Target, a PPC domain-containing protein from Alcaligenaceae: MTDKIECGRVGRIVTARLMCNDDLVTGIEDACVKYGINRAFVKSGLGSLFRTSLMQNEGAHAKTIEVSGFAVEVLSLNGEIELAPATQTPVARLYGIVADNQGTVFAGRFVKSEAPVCVTVEVVIQEWIASDERYG

Starting minibinder: MSEITEEEKKILKRLLKEIEDHMPDFPEDDYILAILREIRRKIKELLNNEDPDVSPETRKKQIENYEFAVKFLREEVKELRKRKKRR

This is the structural model for those sequences.
């Protein structure tokens, strides 16, 4: 348990504007690549998507729901960015809450390549600097 | 480098016409109209070959997104017309 708790400090705080047709997940990963961010927390996101898929539960009981009532509003976005050792690229795990055009609320993990931005989504990425280690 | 196919042109022209035919149904400050303006701009960029760096795979996904949005445009127009008739 204690080896999953890290001490560190906040590095850069980056705001990114994802544009029409960017994918929410890969767009955030690409922003991290652009700025050389290998470890981070995603602290917020606001905007709209054409549609999205959300994964609920884990493992064998995982299910994916589709939210397709245009436009889909992002109400909450949180997550983590970690450098994948094999590829040396930042990978995002993003969770949030969205609403469809009828105001119905859905929550889950955003499925990569299944969350196209409609006009914009503005996100805040807070870099994490481990106490004495920087990867990459 | 990569040019849109004749099939893609046909789809994009149909979507563009439908968007432009329905844009006057929305008030100037309507959120949906802002979305439609952005999609119209993107469709015109593809039709004019103004975005040559977009891969064929990416372009296919973009067109699917526009088709999805236009599907819901029809529903929004129906709702707007019902509200205009109500007393």
């Amino acid at each position: 348990m204690t080896d999953k708790i890290e001490c560190g400090r906040v590095g850069r705080i980056v705001t990114a504007r994802l544009m029409c047709n960017d994918d929410l997940v890969t767009g955030i990963e690409d922003a991290c690549v652009k700025y050389g961010i290998n470890r981070a927390f995603v602290k917020s996101g606001l905007g709209s998507l054409f549609r999205t898929s959300l994964m609920q539960n884990e493992g064998a009981h995982a299910k994916t729901i589709e939210v397709s009532g245009f436009a889909v509003e992002v109400l909450s976005l949180n997550g983590e960015i970690e450098l994948a050792p094999a590829t040396q690229t930042p990978v995002a795990r993003l969770y949030g809450i969205v609403a469809d055009n009828q105001g119905t609320v859905f929550a889950g993990r955003f499925v990569k390549s299944e969350a196209p931005v409609c006009v914009t989504v503005e996100v805040v990425i807070q870099e994490w600097i481990a106490s004495d280690e920087r990867y990459g | 480098m990569s040019e849109i196919t004749e099939e893609e042109k046909k789809i994009l022209k149909r979507l563009l016409k439908e968007i432009e035919d329905h844009m006057p149904d929305f008030p100037e400050d309507d959120y949906i109209l802002a979305i439609l303006r952005e999609i119209r701009r993107k469709i015109k960029e593809l039709l004019n070959n103004e975005d040559p760096d977009v891969s064929p795979e990416t372009r296919k996904k973009q067109i699917e997104n526009y088709e999805f949005a236009v599907k819901f445009l029809r529903e929004e127009v129906k709702e707007l017309r019902k509200r205009k008739k109500r007393r």

All structures and binding effects described here were computed, and experiments would be needed to confirm them.

## Step 1

The starting design, the first template, was mutated from N to V at position 65, Y to Q at 66 and F to W at 68. Predicted binding was far weaker, and the variant could not be placed reliably on the target. In the template, these helix 3 residues lay against target N21, F50, S68 and P116. Valine cannot reproduce the side-chain hydrogen bonding of N65, which engaged target R51, and glutamine lacks the ring that Y66 set against F50; either loss may have contributed.

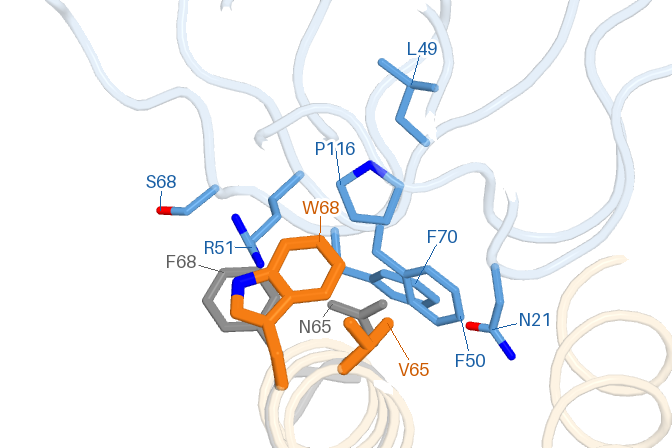
F68W and N65V, overlaid on the template pose near target F50, R51, S68 and P116, with old side chains gray, new ones orange and target residues blue. Each close-up shows one of several predicted models, with close polar atoms joined by dashes; the text follows the consensus of the predictions, so the two can differ.

## Step 2

Mutating K to T at position 42, Q to M at 62 and E to Q at 67 had a strongly negative predicted effect. No reliable binding mode emerged. Binder K42 and Q62 had touched target C20 and N21, respectively, whereas E67 had no consistent partner, so disruption at that target loop was a plausible cause.

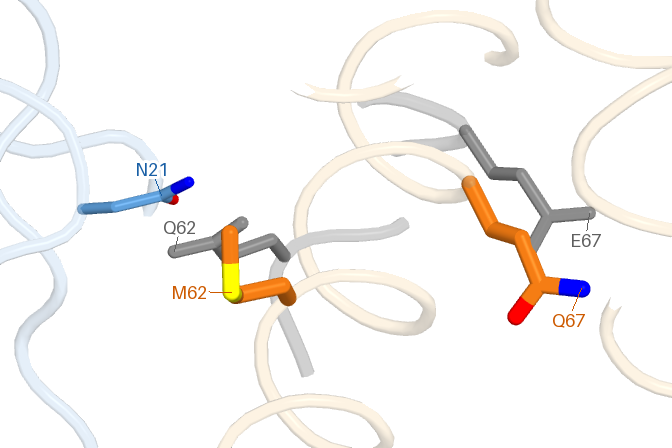
Q62M and E67Q, with target N21.

## Step 3

With I to V at position 32, A to Y at 34 and F to L at 68, the modelled interface improved, and this variant became the template. On helix 2, V32 and Y34 reached target F70 and V119, where their predecessors had made no stable contact. Residue 68 switched from target S68 to R51. Elsewhere, binder L36 met F70, and N65 and E76 gained hydrogen bonds to target N21 and N101, although contacts from I35 to target C118 and E38 to C20 lapsed. Broader coverage of hydrophobic surface may have helped, but no single mutation could be credited.

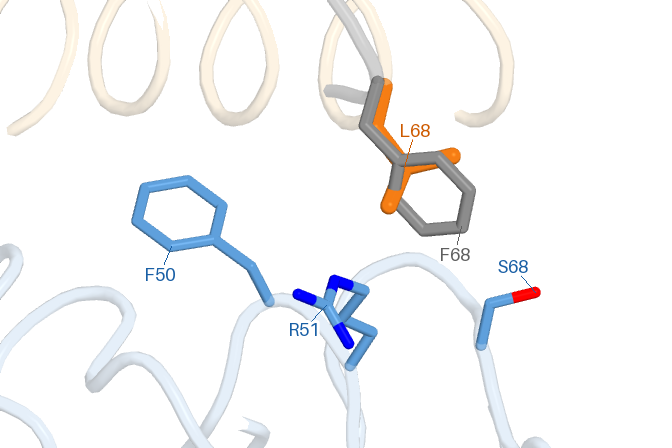
F68L, with target F50, R51 and S68.

## Step 4

I to L at position 39 and Q to S at 62 were together predicted to be neutral, and were not retained. Like isoleucine, L39 rested against target F50 and F70. S62 stayed beside target N21 and added a hydrogen bond, without a net benefit.

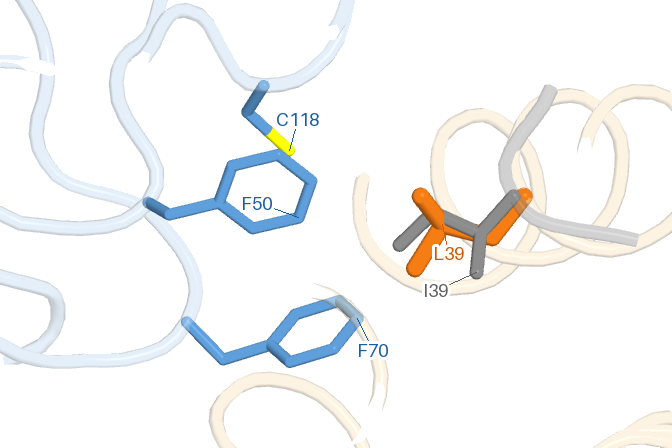
I39L, with target F50, F70 and C118.

## Step 5

A variant with I to L at position 35 and F to L at 72 came out behind in the prediction. Residue 35 kept target F70 but exchanged V119 for A71, while residue 72 kept target S68 and G69 but lost F70. Both leucines thus gave up a hydrophobic partner, suggesting that shape mattered as well as nonpolar character.

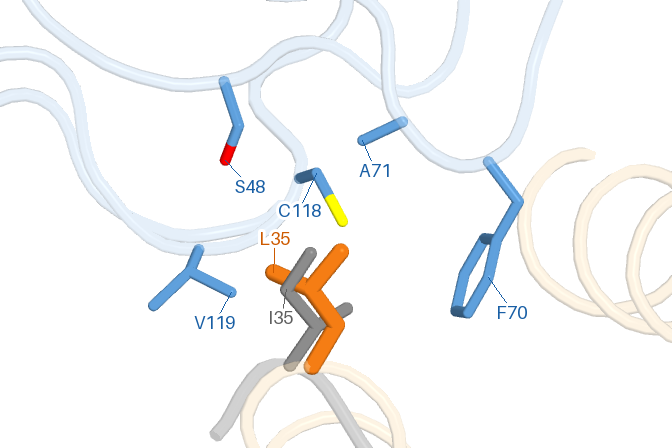
I35L, with target F70, A71, C118 and V119.

## Step 6

Predicted binding was stronger after mutation of I to V at position 35 and A to F at 69, and both were carried forward. F69 preserved alanine's contacts with target F50 and F70 and extended to C118, probably filling the hydrophobic site more completely. The smaller V35 touched only target V119. Binder L73 gained contact with F70 as L36 lost it, and the hydrogen bond from binder Y31 to target E73 disappeared.

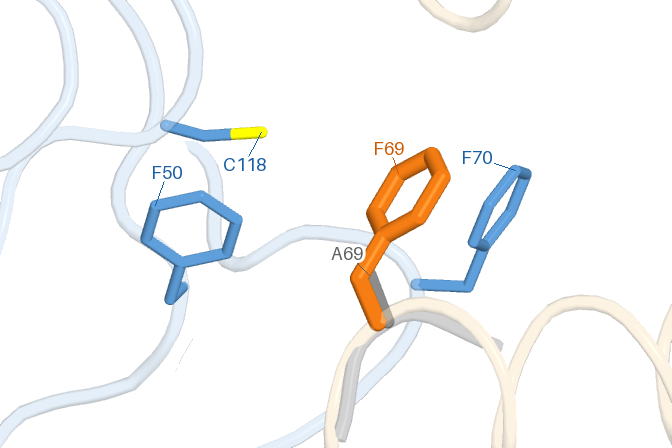
A69F, with target F50, F70 and C118.

## Step 7

The modelled interface deteriorated with Y to F at position 34, L to A at 68 and F to K at 69. F34 still touched target V119, but A68 no longer reached R51. K69 stayed against target F50 and F70 and hydrogen-bonded to the F70 backbone, but lost C118. Binder V35 moved from V119 to F70, and N65 left target P116 and traded its hydrogen bond to N21 for one to R51. Placing a charge among nonpolar residues may have been costly.

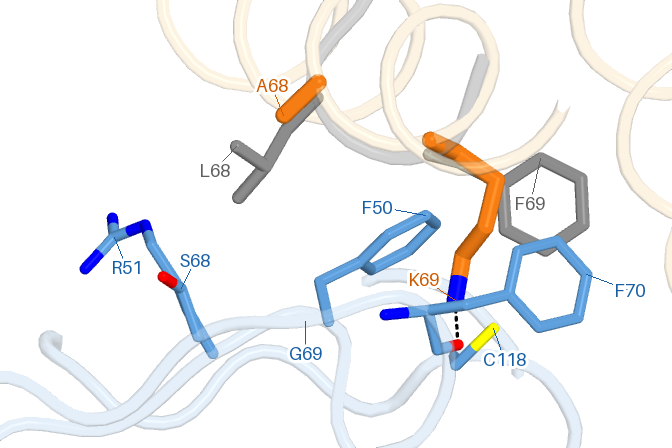
F69K and L68A, with target F50, R51, F70 and C118.

## Step 8

F to K at position 69, this time with E to I at 76, was predicted to be highly deleterious. Lysine again gained the backbone bond and lost target C118. I76 remained against target F70 but could not keep the hydrogen bond to N101. The binder shifted, separating its V35 from V119 and its L73 from F70, while V35 met F70. Losing both the ring and a polar anchor may have loosened the fit.

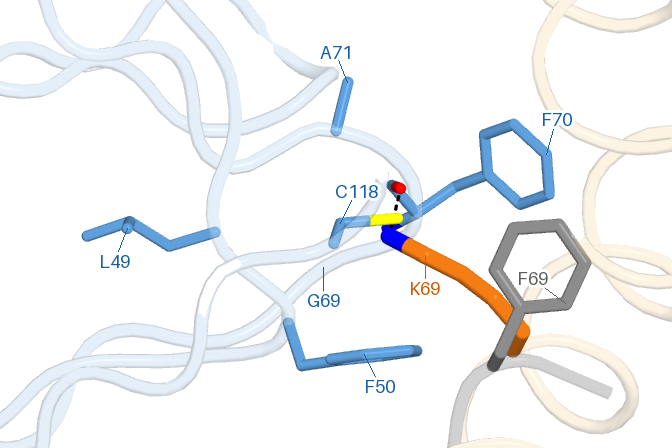
F69K, with target F50, F70 and C118.

## Step 9

Mutation of K to D at position 42, Q to T at 62 and Y to W at 66 left predicted binding much weaker. The model found no dependable placement. All had faced target C20 or N21, and Y66 had both hydrogen-bonded to N21 and touched F50. Tryptophan's bulkier ring, lacking the hydroxyl, may not have served both roles, though its effect was not isolated.

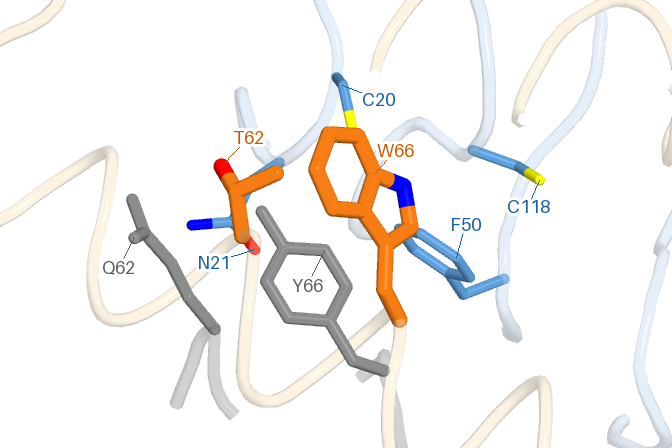
Y66W and Q62T, with target C20, N21 and F50.

## Step 10

V to M at position 32 with V to S at 35 came out far behind in the prediction. M32 retained target F70, while residue 35 moved from target V119 to F70. A small polar serine probably suited this hydrophobic surface poorly, although the longer methionine may also have contributed.

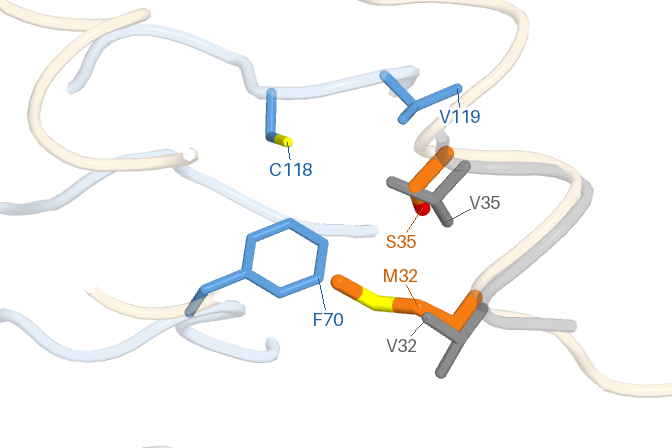
V35S and V32M, with target F70, C118 and V119.

## Step 11

For E to K at position 38, K to A at 42 and F to R at 69, the predicted effect was strongly negative. The complex could not be modelled with certainty. Binder E38 had only grazed target V119, and K42 had met C20. Arginine replaced the ring contacting target F50, F70 and C118, consistent with a penalty for charge there.

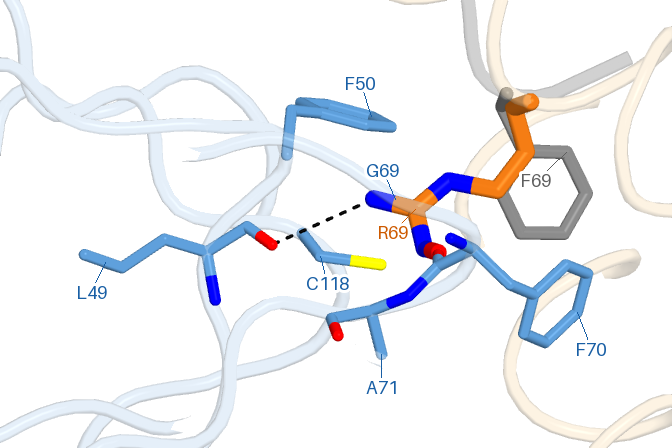
F69R, with target F50, F70 and C118.

## Step 12

P to A at position 52 and L to A at 80 were predicted to be beneficial, giving a new template. Neither the loop residue 52 nor the helix 3 residue 80 held a contact with the target, before or after. Binder V35 gained target F70 and I39 gained C118. The effect was presumably indirect, and the contacts did not reveal how it arose.

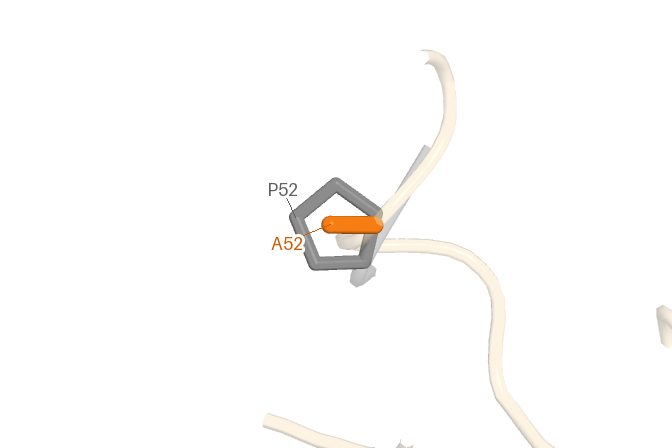
P52A, with no target residue near enough to be drawn.

## Step 13

Predicted binding weakened with I to L at position 4, K to V at 42 and Q to M at 62. Residue 4 remained off the interface, and V42 and M62 kept their respective target partners, C20 and N21. The contacts therefore did not explain the decline.

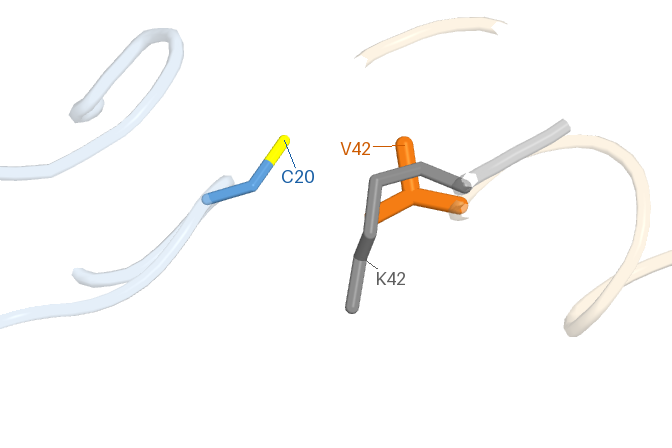
K42V, with target C20.

## Step 14

Pairing D to E at position 25 with K to V at 42 was predicted to be deleterious. Residue 25, on helix 1, had no lasting target contact in either form. V42 still touched target C20, and binder Y31 regained its hydrogen bond to target E73. As the only mutation at the interface, the valine was the likelier cause.

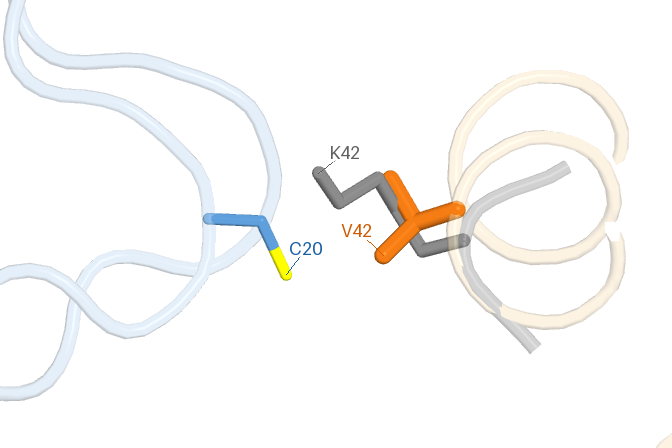
K42V, beside target C20.

## Step 15

With only K to V at position 42 and Q to M at 62, the modelled interface deteriorated sharply. The original residues had touched target C20 and N21, but the variant's position was uncertain. Why it fared worse than in step 13, which also mutated position 4, was unclear.

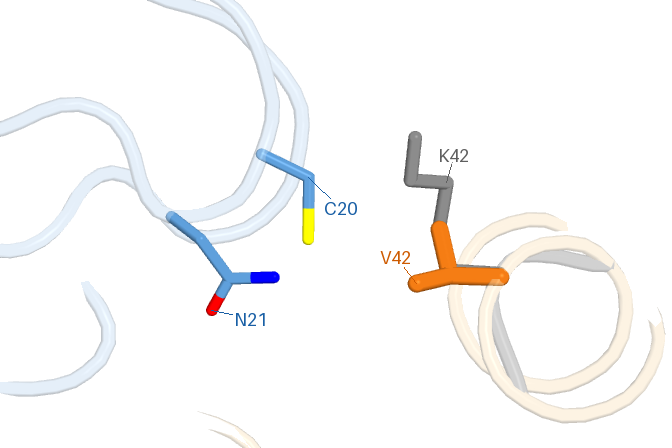
K42V, overlaid on the template pose, with target C20 and N21.

## Step 16

D to E at position 25, N to G at 49 and T to R at 58 left predicted binding essentially unchanged, and the template was kept. Residues 25 and 49 stayed clear of the target. R58 formed a new salt bridge with target D22, perhaps too exposed to solvent to add much. The apparent tolerance of E25 further implicated V42 in step 14.

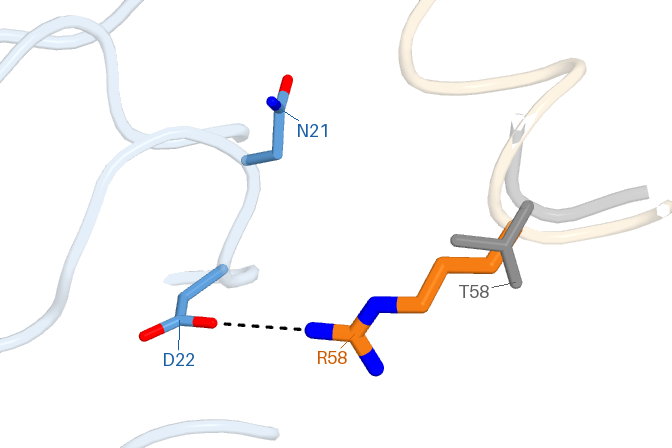
T58R, with target N21 and D22.

## Step 17

The combination of Y to K at position 34, K to R at 42 and F to Y at 69 came out behind in the prediction. K34 and R42 kept target V119 and C20, respectively. Y69 retained target F50 and F70 but lost C118, as did binder I39. Binder V35 moved from F70 to C118, E38 moved from V119 to C20, and Y31 hydrogen-bonded to target S48. The hydroxyl added at 69 may have disturbed the nonpolar fit, though it was not tested alone.

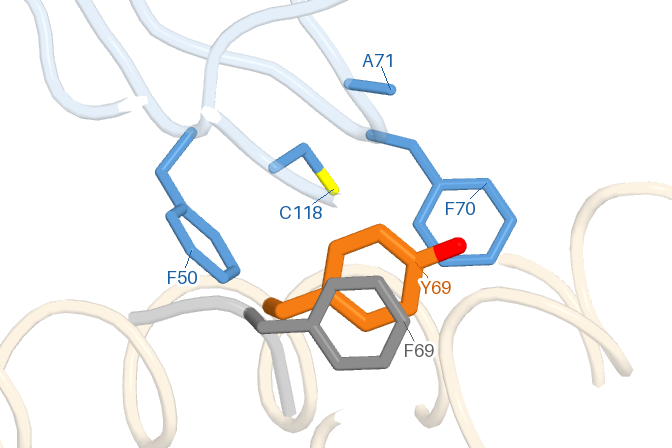
F69Y, with target F50, F70, A71 and C118.

## Final design and target preferences

The best design was the template from step 12, which combined the mutations of steps 3, 6 and 12 and was predicted to bind far more strongly than the start.

Final sequence: MSEITEEEKKILKRLLKEIEDHMPDFPEDDYVLYVLREIRRKIKELLNNEDADVSPETRKKQIENYELFVKFLREEVKEARKRKKRR

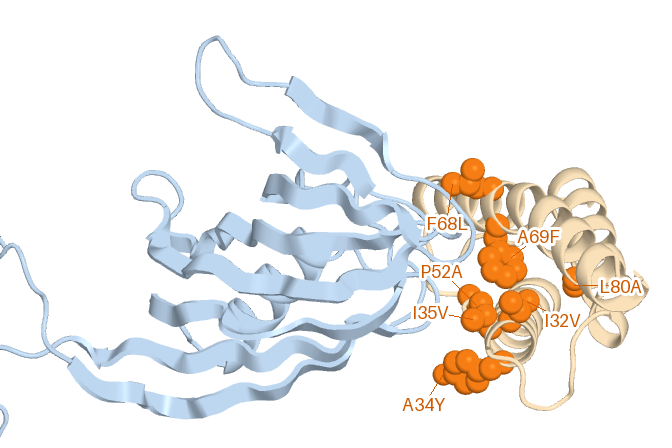
The final complex, with the target pale blue, the binder pale orange and side chains that differ from the start as orange spheres.

The predictions favored hydrophobic coverage of target F50, F70, C118 and V119 by helices 2 and 3. On the binder, this meant phenylalanine at 69 and 72, valine at 32 and 35, tyrosine at 34, and aliphatic residues at 36, 39 and 73, with L68 beside target R51. Around this patch they favored polar partners: binder N65 and Y66 hydrogen-bonded to target N21, E76 to N101, and K42 resting against C20. Glutamine or serine appeared acceptable at 62.

The predictions disfavored variants with a charge or hydroxyl at 69, serine at 35, leucine at both 35 and 72, or replacements of K42, N65, Y66 or E76. Added hydrogen bonds or a salt bridge did not ensure a predicted gain. Because mutations always came in groups, each of these single-position preferences remained an inference.